# Mutations in a minibinder directed at HisH

A tryptophan on a β-strand is the most distinctive residue of this site on HisH, the glutaminase subunit of imidazole glycerol phosphate synthase. The rest of the site mixes aromatic, polar and charged side chains. All structures and outcomes described here are computed, and none rests on a binding measurement.

Target sequence: MTIAVIDYGMGNLHSVAKALEHVTHENVVVTRDARRIRGATRLVLPGQGAIRDCMGELEKTELRGLVEELLAAQEKPLLGICVGQQMLLDHSEENGGIGCLGFLRGEVKKFPADMRDDMDHRLKVPHMGWNLVHQHHDHPLWAGIDQDEHFYFVHSYYVEAADDATVFGTTDYGRVSAHVAVGRDATFAVQFHPEKSSRAGLQLLENFVQWTP

Starting binder, 71 residues: QNSRLSDAERERRFRIYQIFFDALQEYDMADSDGEIMDRIFDFLFELLDSDLSDEEVAERLRELLEEIKNQ

Computed backbone of the complex, before any changes:
């Protein structure tokens, strides 16, 4: 039984792998080898930085076709993290616009400038730090996690999924309600970093390694 | 063998995560820049791999956070 963290050259692979190793005795491998990825029982699609660079590296490593095939099949649990969530949508506004993997209908949008919180303090972009995640719809990955738990965020763009049935969590930042947990079938993806979140983040990773969709 | 953690292993790891994040909040470091956060999380994983008691974990973490704050 192996969990593969897909190494296309982007993402905080070390932190993700180490956090997974601390919630299971299953073998965790960071790999770009297509045979290892196909042979794994569970998959993690990480991502960090600009989505243009993530999509570019996925092409350059020749893993895009494999990831598209695995997403189409929906036979293995897959967890997308941070930019890995954003890559699942149709399109991102970042860098003047870029086509993504198109697994979920919707768009990735930039946070508006000049937002303020309830105390009339200026909110910064990127959205960085701890924020509440409001859970929508039951999901196995939410097991043992209280409603409105805090998770760690660091992002300048956010997902707006077109189909409410695919939205499993939102967070408020200024006037924006960002879709920060999305998925369908055997795929679940989050904007926040469960590997850098408190007990709730660790619990979500434990739920993932036990998930049988 | 069984892929699940024993209750004792799981309990210890979840406790250490809680101690760690309580300290980050106490030192107001949860929104530190990426390099500082990477250093802090590398230390967390080192503590998780150790045999240190909860009290020793808290002490080591406090020492690191004080060091970062004073630089």
């Amino acid at each position: 039984m192996t969990i593969a963290v897909i190494d296309y050259g982007m993402g905080n692979l070390h932190s993700v792998a180490k956090a997974l190793e601390h919630v299971t005795h299953e073998n965790v491998v960071v790999t770009r080898d297509a045979r290892r990825i196909r042979g794994a029982t569970r998959l993690v699609l990480p991502g960090q930085g600009a989505i243009r660079d993530c999509m570019g590296e996925l092409e350059k490593t020749e893993l895009r076709g494999l990831v598209e095939e695995l997403l189409a099949a929906q036979e293995k649990p897959l967890l997308g993290i941070c930019v890995g969530q954003q890559m699942l949508l149709d399109h991102s506004e970042e860098n003047g616009g870029i086509g993504c993997l198109g697994f979920l209908r919707g768009e990735v949008k930039k946070f508006p400038a000049d937002m303020r919180d309830d105390m009339d303090h200026r909110l910064k972009v990127p959205h960085m730090g701890w924020n509440l995640v409001h859970q929508h719809h039951d999901h196995p990955l939410w097991a043992g996690i209280d409603q409105d738990e805090h998770f760690y965020f660091v992002h300048s763009y956010y997902v707006e999924a077109a189909d409410d049935a695919t939205v499993f969590g939102t967070t408020d930042y200024g006037r924006v309600s960002a879709h920060v947990a999305v998925g369908r079938d055997a795929t679940f993806a989050v904007q926040f970093h469960p590997e850098k979140s408190s007990r709730a983040g660790l619990q979500l990773l434990e739920n993932f390694v036990q998930w049988t969709p | 063998q069984n892929s699940r953690l024993s209750d004792a292993e799981r309990e210890r790891r979840f406790r250490i995560y809680q101690i760690f994040f309580d300290a980050l909040q106490e030192y107001d470091m949860a929104d530190s820049d990426g390099e500082i956060m990477d250093r802090i999380f590398d230390f967390l994983f080192e503590l998780l791999d150790s045999d240190l008691s909860d009290e020793e974990v808290a002490e080591r973490l406090r020492e690191l956070l004080e060091e970062i704050k004073n630089q």

Initially, the binder's N-terminal loop follows target residues Val23 to Glu26. Its first helix lies against the target's Arg199, Leu202 and Glu206, the next loop passes target Trp130, and its second helix meets target Lys196, Lys18 and His22. Each variant is built on the running best and compared with it.

## Met29Leu + Gly34Met

Met29Leu + Gly34Met gives a large predicted gain and becomes the running best. Gly34, in the second helix, has no lasting partner, whereas methionine reaches the target's Tyr152, His193 and Lys196. The binder also gains hydrogen bonds from its Ser32 backbone to target Tyr152 and from Arg4 to target Gln210. Position 29 makes no steady contact in either form, so filling space at 34 is the likelier cause, although neither mutation is tested alone.

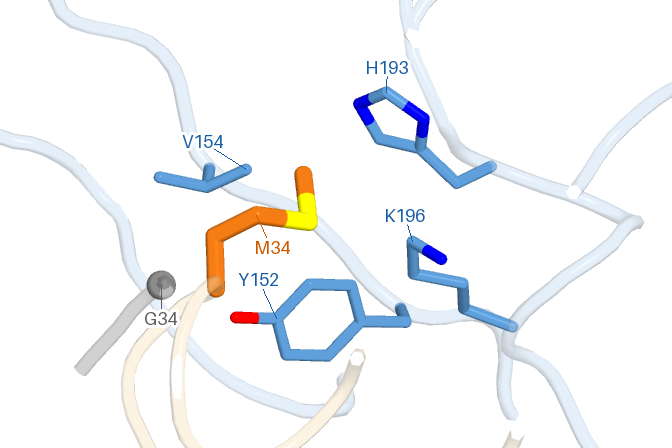
Gly34Met with target Tyr152, Val154, His193 and Lys196; the old residue is gray, the new one orange and the target blue. Dashes in these pictures mark polar contacts in a single prediction; a bond that most other predictions lack is treated as absent in the text.

## Phe14Leu + Asp42Glu

With Phe14Leu + Asp42Glu, the modelled interface deteriorates sharply, and no reliable pose emerges. Phe14, in the first helix, rests against target Arg199, Leu202, Gln203 and Glu206, while Asp42 only grazes target His14 and Ser15. The smaller leucine may fail to cover the surface that the flat ring spans.

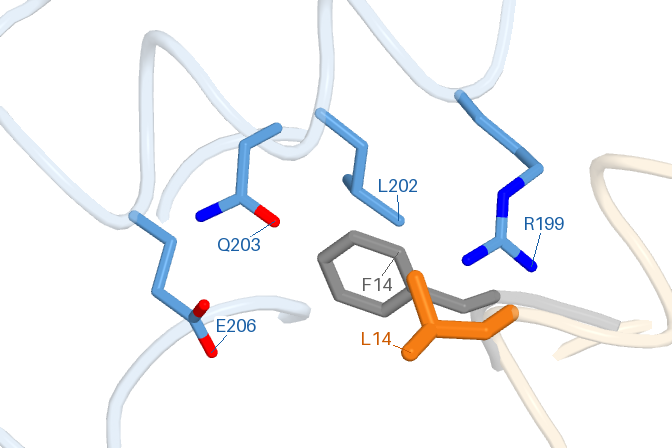
Phe14Leu, overlaid on the earlier pose, with target Arg199, Leu202, Gln203 and Glu206.

## Phe21Tyr + Asp42Thr

Phe21Tyr + Asp42Thr leaves predicted binding about level and is not kept. The pose, however, changes. Phe21 lies against target Trp130, His150 and Ser198, whereas tyrosine meets target Lys124 and Met128 and hydrogen-bonds to the Pro126 backbone. Binder Thr42 has no steady partner. The tie therefore does not show that tyrosine fits the original site.

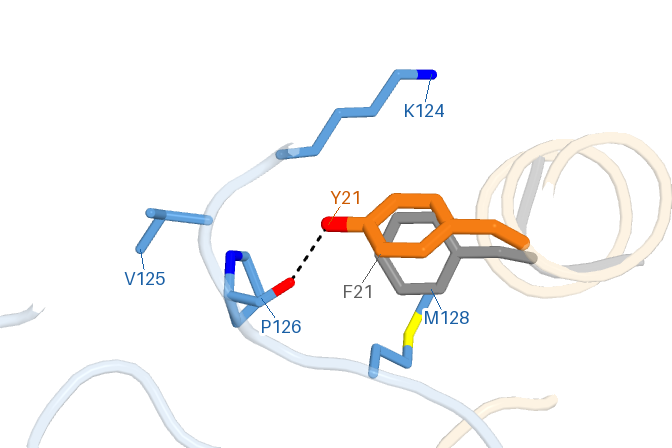
Phe21Tyr, with the old binder overlaid on the new pose, beside target Lys124, Pro126 and Met128.

## Ala30Met

Ala30Met makes a better predicted binder and is carried forward. Alanine in this loop already touches target Trp130; methionine keeps that contact and adds a hydrogen bond between the backbones. The longer side chain probably settles the loop against the indole ring. Binder Tyr17, Met34 and Phe41 also gain contact with target Ser198, Val154 and Ser197, respectively.

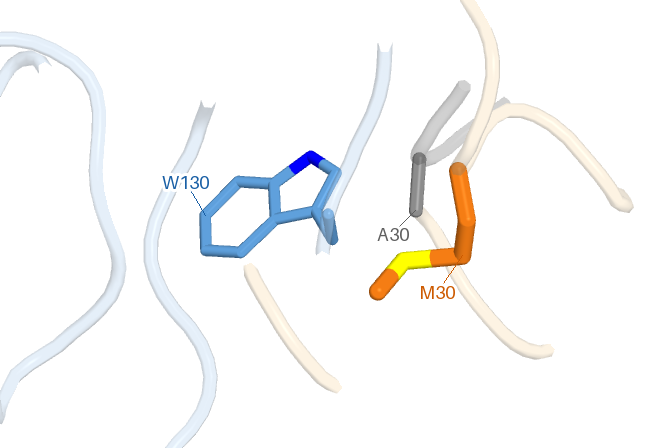
Ala30Met beside target Trp130.

## Tyr17Asp + Met37Glu

A large predicted loss follows Tyr17Asp + Met37Glu, leaving the binder's placement uncertain. In the running best, Tyr17 covers target Ser198, Arg199 and Leu202, and Met37 lies against target Trp130 and Tyr152. Carboxylates are costly to remove from water, which plausibly makes them poor substitutes on these surfaces.

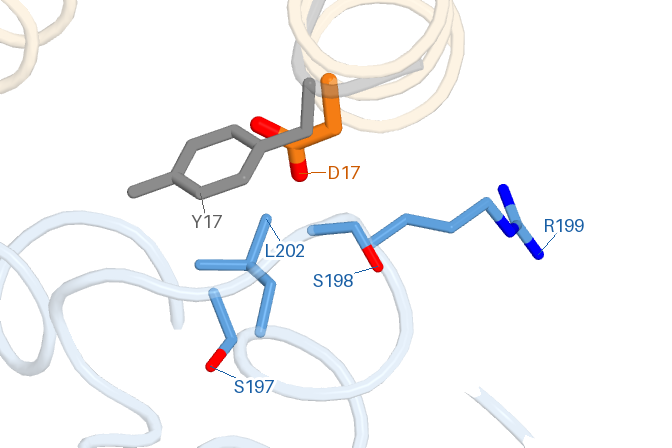
Tyr17Asp, overlaid on the earlier pose, with target Ser198, Arg199 and Leu202.

## Arg4Thr + Phe14Asp + Phe41Gln + Asp49His

Arg4Thr + Phe14Asp + Phe41Gln + Asp49His is a far poorer predicted binder, without a dependable pose. It removes the Phe14 ring, the Phe41 ring beside target Lys196 and Ser197, and the arginine bonded to target Gln210. It also replaces Asp49, which forms a salt bridge with target Lys18 and a hydrogen bond with His22. Any of these could contribute.

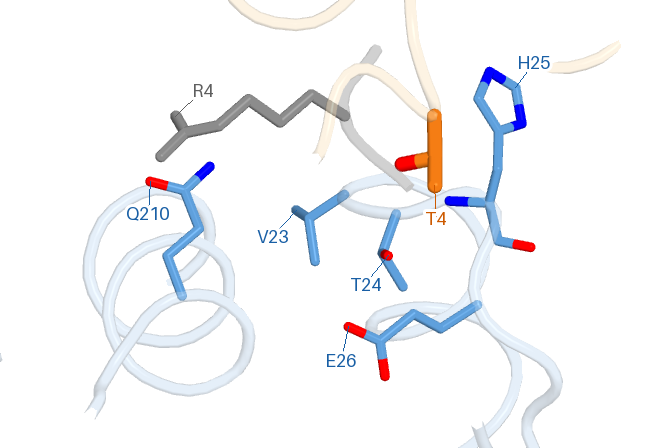
Arg4Thr, overlaid on the earlier pose, with target Val23 to Glu26 and Gln210.

## Arg12His + Leu24Ile + Asp42Glu + Leu48Ala

The modelled interface improves with Arg12His + Leu24Ile + Asp42Glu + Leu48Ala, and all four are retained. Local contacts do not explain why: position 12 has no steady partner, 42 remains marginal, and 24 and 48 draw back from target Trp130 and His22, respectively. Elsewhere, binder Arg13 gains a hydrogen bond to the target's Glu21 backbone, and Tyr17 gains one to target His22. Since Glu42 is tolerated here, Phe14Leu is the likelier source of the loss when those two were paired.

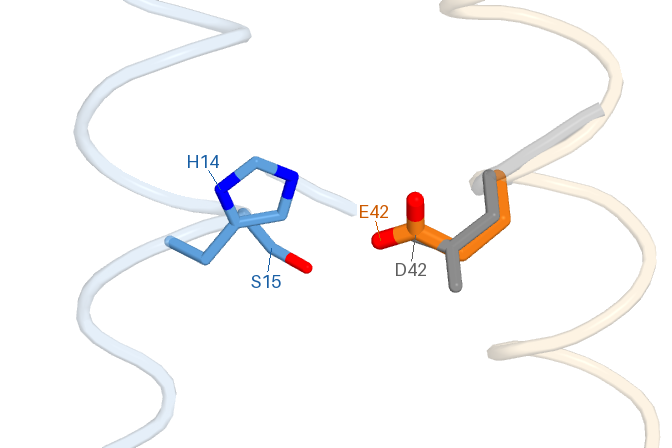
Asp42Glu near target His14 and Ser15.

## Arg4Gly + Phe20Ala

Arg4Gly + Phe20Ala brings no clear predicted change, so the running best stands. Glycine gives up the contact with target Gln210, and binder Ser3 loses touch with target Glu26, suggesting that both contacts are dispensable. Neither phenylalanine nor alanine at 20 steadily engages the target.

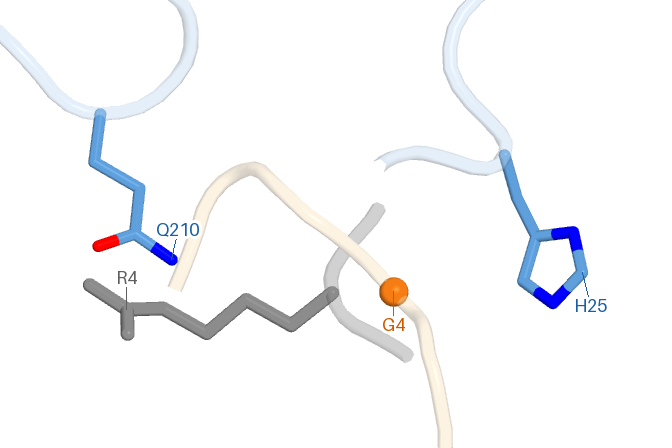
Arg4Gly with target His25 and Gln210.

## Asn2Pro + Phe20Asn

With Asn2Pro + Phe20Asn, the modelled interaction gets stronger, giving a new running best. Position 2 only brushes target His25 before and after, but Asn20 forms a hydrogen bond to target Ser198 that neither phenylalanine nor alanine offers. That bond may explain the gain, though proline could also stiffen the loop. Binder Phe41 now reaches target Trp130, while Tyr17 loses its packing against target His22 and Asp38 its hydrogen bond to target Asn12.

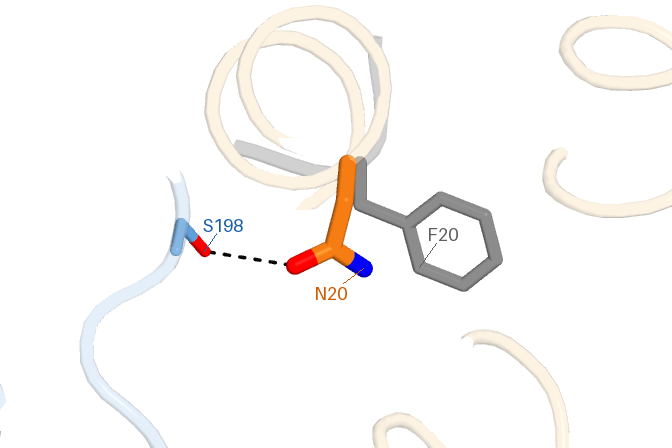
Phe20Asn beside target Ser198.

## Ser3Gly + Glu9Gly

Ser3Gly + Glu9Gly produces a predicted loss. Gly3 keeps a backbone hydrogen bond to target Thr24, but both positions lose their bonds to target His25, and contact with Glu26 disappears. Among other shifts, binder Asn20 releases target Ser198. Flexible glycines probably loosen the N-terminal segment.

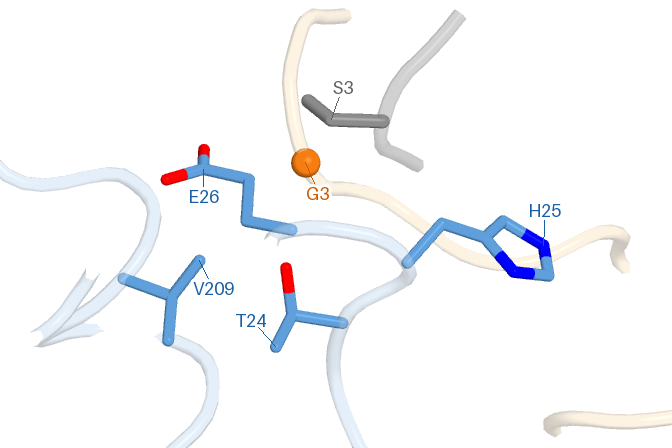
Ser3Gly with target Thr24, His25, Glu26 and Val209.

## Glu9Asp + Arg13Gln + Phe21Asp + Ala48Asp

The modelled interaction gets much weaker with Glu9Asp + Arg13Gln + Phe21Asp + Ala48Asp, and the binder cannot be placed with confidence. Phe21Asp is a likely contributor, putting a charge where a ring meets target Trp130 and His150. The other mutations alter side chains near target His25 and His22 and may add to the loss.

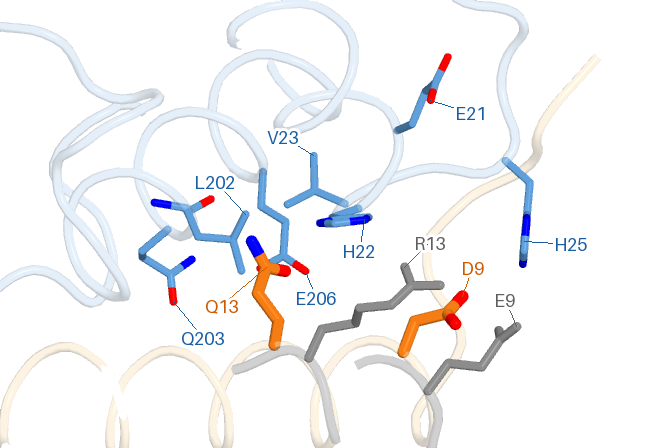
Arg13Gln and Glu9Asp, overlaid on the earlier pose, with target residues including His22 and His25.

## Ser3Asn + Phe14His

Ser3Asn + Phe14His is predicted to bind about as well as the running best and is not adopted. Asn3 preserves the backbone bonds to target Thr24 and His25. Binder His14 still lies against target Arg199, Leu202 and Gln203, and hydrogen-bonds to Glu206. Set beside the leucine and aspartate variants, this suggests that position 14 needs a flat ring more than hydrophobicity alone.

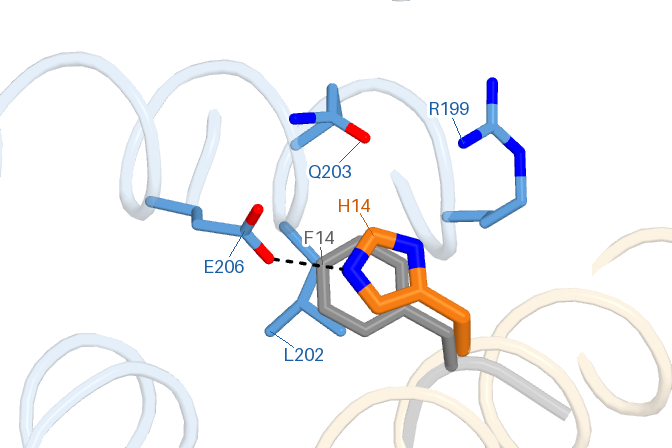
Phe14His with target Arg199, Leu202, Gln203 and Glu206.

## Gln1Asn

Gln1Asn has no appreciable predicted effect and is left behind. Neither amide finds a stable partner from the tip of the chain.

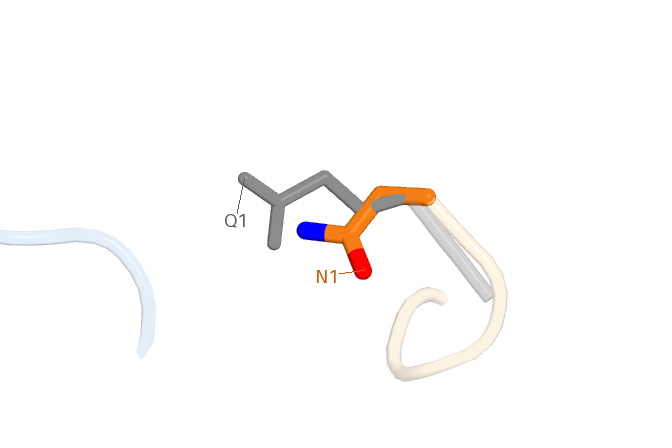
Gln1Asn, with no target residue near enough to draw.

## Arg10Glu + Arg13Tyr + Gln18Glu + Asp38Asn

Arg10Glu + Arg13Tyr + Gln18Glu + Asp38Asn causes a large predicted loss, with no trustworthy pose. Arg10 forms a salt bridge with target Glu206, so reversing its charge probably introduces repulsion. Asn38 lacks the charge that pairs Asp38 with target Lys196. The side chains at 13 and 18, which meet target His22 and Arg199, change too, so the cause remains unresolved.

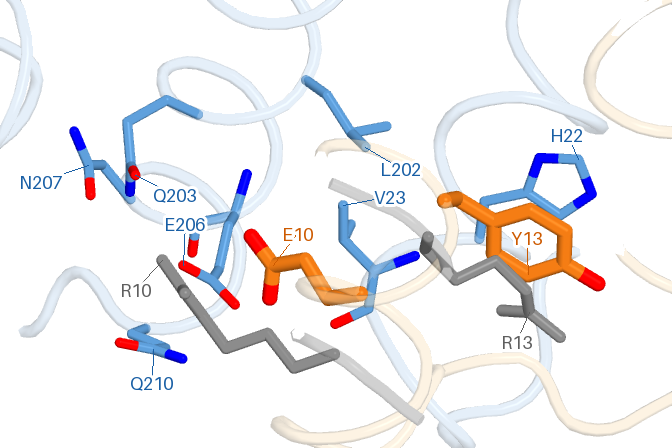
Arg10Glu and Arg13Tyr, overlaid on the earlier pose, with target residues including His22, Gln203 and Glu206.

## Arg13Leu + Asp33Val

Under Arg13Leu + Asp33Val, the modelled interface deteriorates severely and its geometry becomes uncertain. Arg13 lies along target His22 and bonds to its backbone, while Asp33 touches target Met128 and makes a backbone hydrogen bond to Tyr152. Leucine may suit the polar surroundings poorly, or β-branched valine may distort the loop.

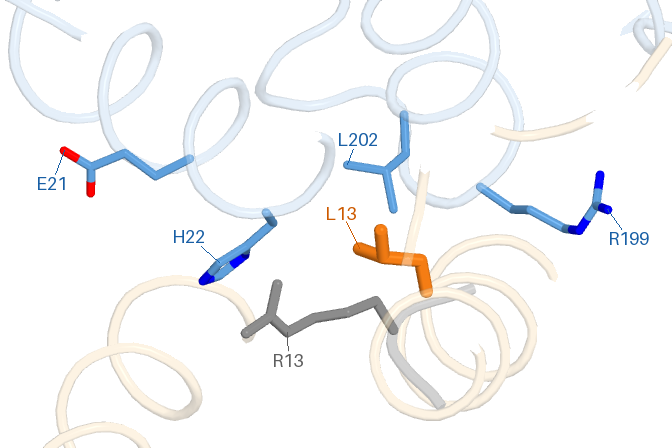
Arg13Leu, overlaid on the earlier pose, with target Glu21, His22, Arg199 and Leu202.

## Arg13Gln

Alone, Arg13Gln leaves the modelled interaction essentially unchanged, and arginine stays. Glutamine still rests on target His22 but loses the hydrogen bond to its backbone, which therefore seems dispensable. The earlier loss involving Arg13Gln probably depends on the accompanying mutations.

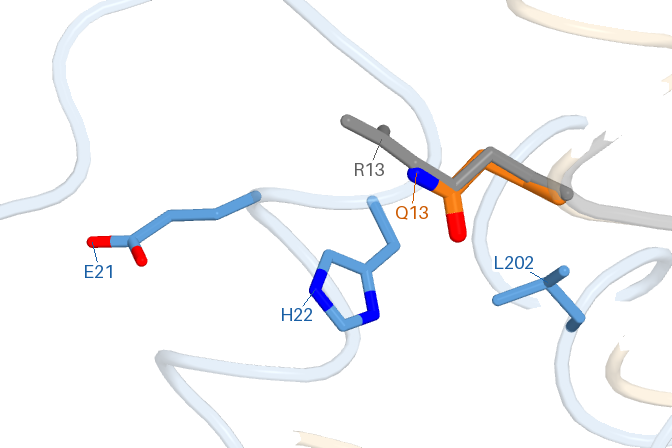
Arg13Gln with target Glu21, His22 and Leu202.

## Leu5Glu + Asn20Val + Phe45Val + Asp49Glu

Leu5Glu + Asn20Val + Phe45Val + Asp49Glu yields a much poorer predicted binder that finds no convincing pose. A charge replaces Leu5 beside target Val23 to His25, and the Val20 side chain cannot bond to target Ser198. Val45 is much smaller than the ring covering target Ser15, Lys18 and His22, and Glu49 lengthens a salt-bridging side chain. Their effects cannot be separated.

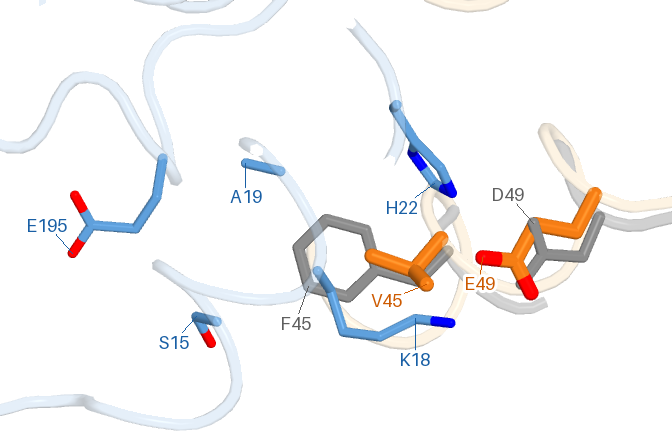
Phe45Val and Asp49Glu, overlaid on the earlier pose, with target residues including Ser15, Lys18 and His22.

## Arg13Lys + Asp31Asn + Met34Glu + Glu59Ala

Predicted binding holds steady with Arg13Lys + Asp31Asn + Met34Glu + Glu59Ala, which is not carried forward. Glu34 keeps the backbone bond to target Tyr152 and contact with Val154, and exchanges packing against Lys196 for a salt bridge. Position 34 thus seems to accept a long side chain of either character. Lys13 stays against target His22, position 31 remains peripheral, and 59 has no steady contact.

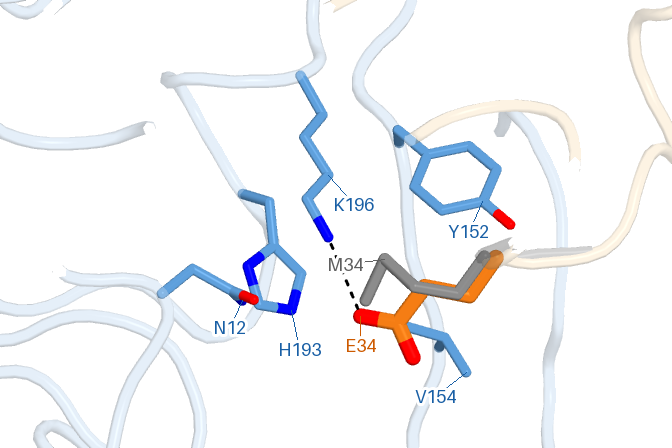
Met34Glu with target Asn12, Tyr152, Val154, His193 and Lys196.

## The final design and the preferences of the site

The best design overall carries Asn2Pro + Arg12His + Phe20Asn + Leu24Ile + Met29Leu + Ala30Met + Gly34Met + Asp42Glu + Leu48Ala. It is a far better predicted binder than the start, with a confidently modelled interface.

Final sequence: QPSRLSDAEREHRFRIYQINFDAIQEYDLMDSDMEIMDRIFEFLFELADSDLSDEEVAERLRELLEEIKNQ

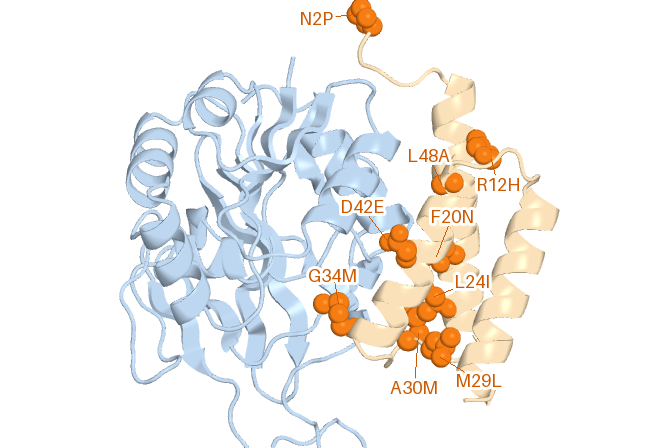
The final complex, with the target pale blue, the binder pale orange and side chains that differ from the start as orange spheres.

The predictions favor a binder that surrounds target Trp130 with nonpolar side chains, here Phe21, Met30, Met37 and Phe41, while its backbone hydrogen-bonds to Trp130 and Tyr152. At binder position 34 they favor a side chain long enough to reach target Lys196, either methionine or glutamate. Rings suit binder positions 14 and 17, against target Arg199 and Leu202, and position 45, against target Lys18 and His22. Asparagine at 20 supplies a partner for target Ser198.

Around this core, the favored design pairs its Arg10, Asp38 and Asp49 with the target's Glu206, Lys196 and Lys18, and holds target His25 through positions 3, 5 and 9. Position 13 accepts the long polar side chains of arginine, glutamine and lysine. The predictions disfavor acids in place of the interface rings, smaller aliphatic residues at 14 or 45, removal of the paired charges, and glycines at 3 and 9. Because these cautions come from combined mutations, they are firmer as a pattern than for any single position.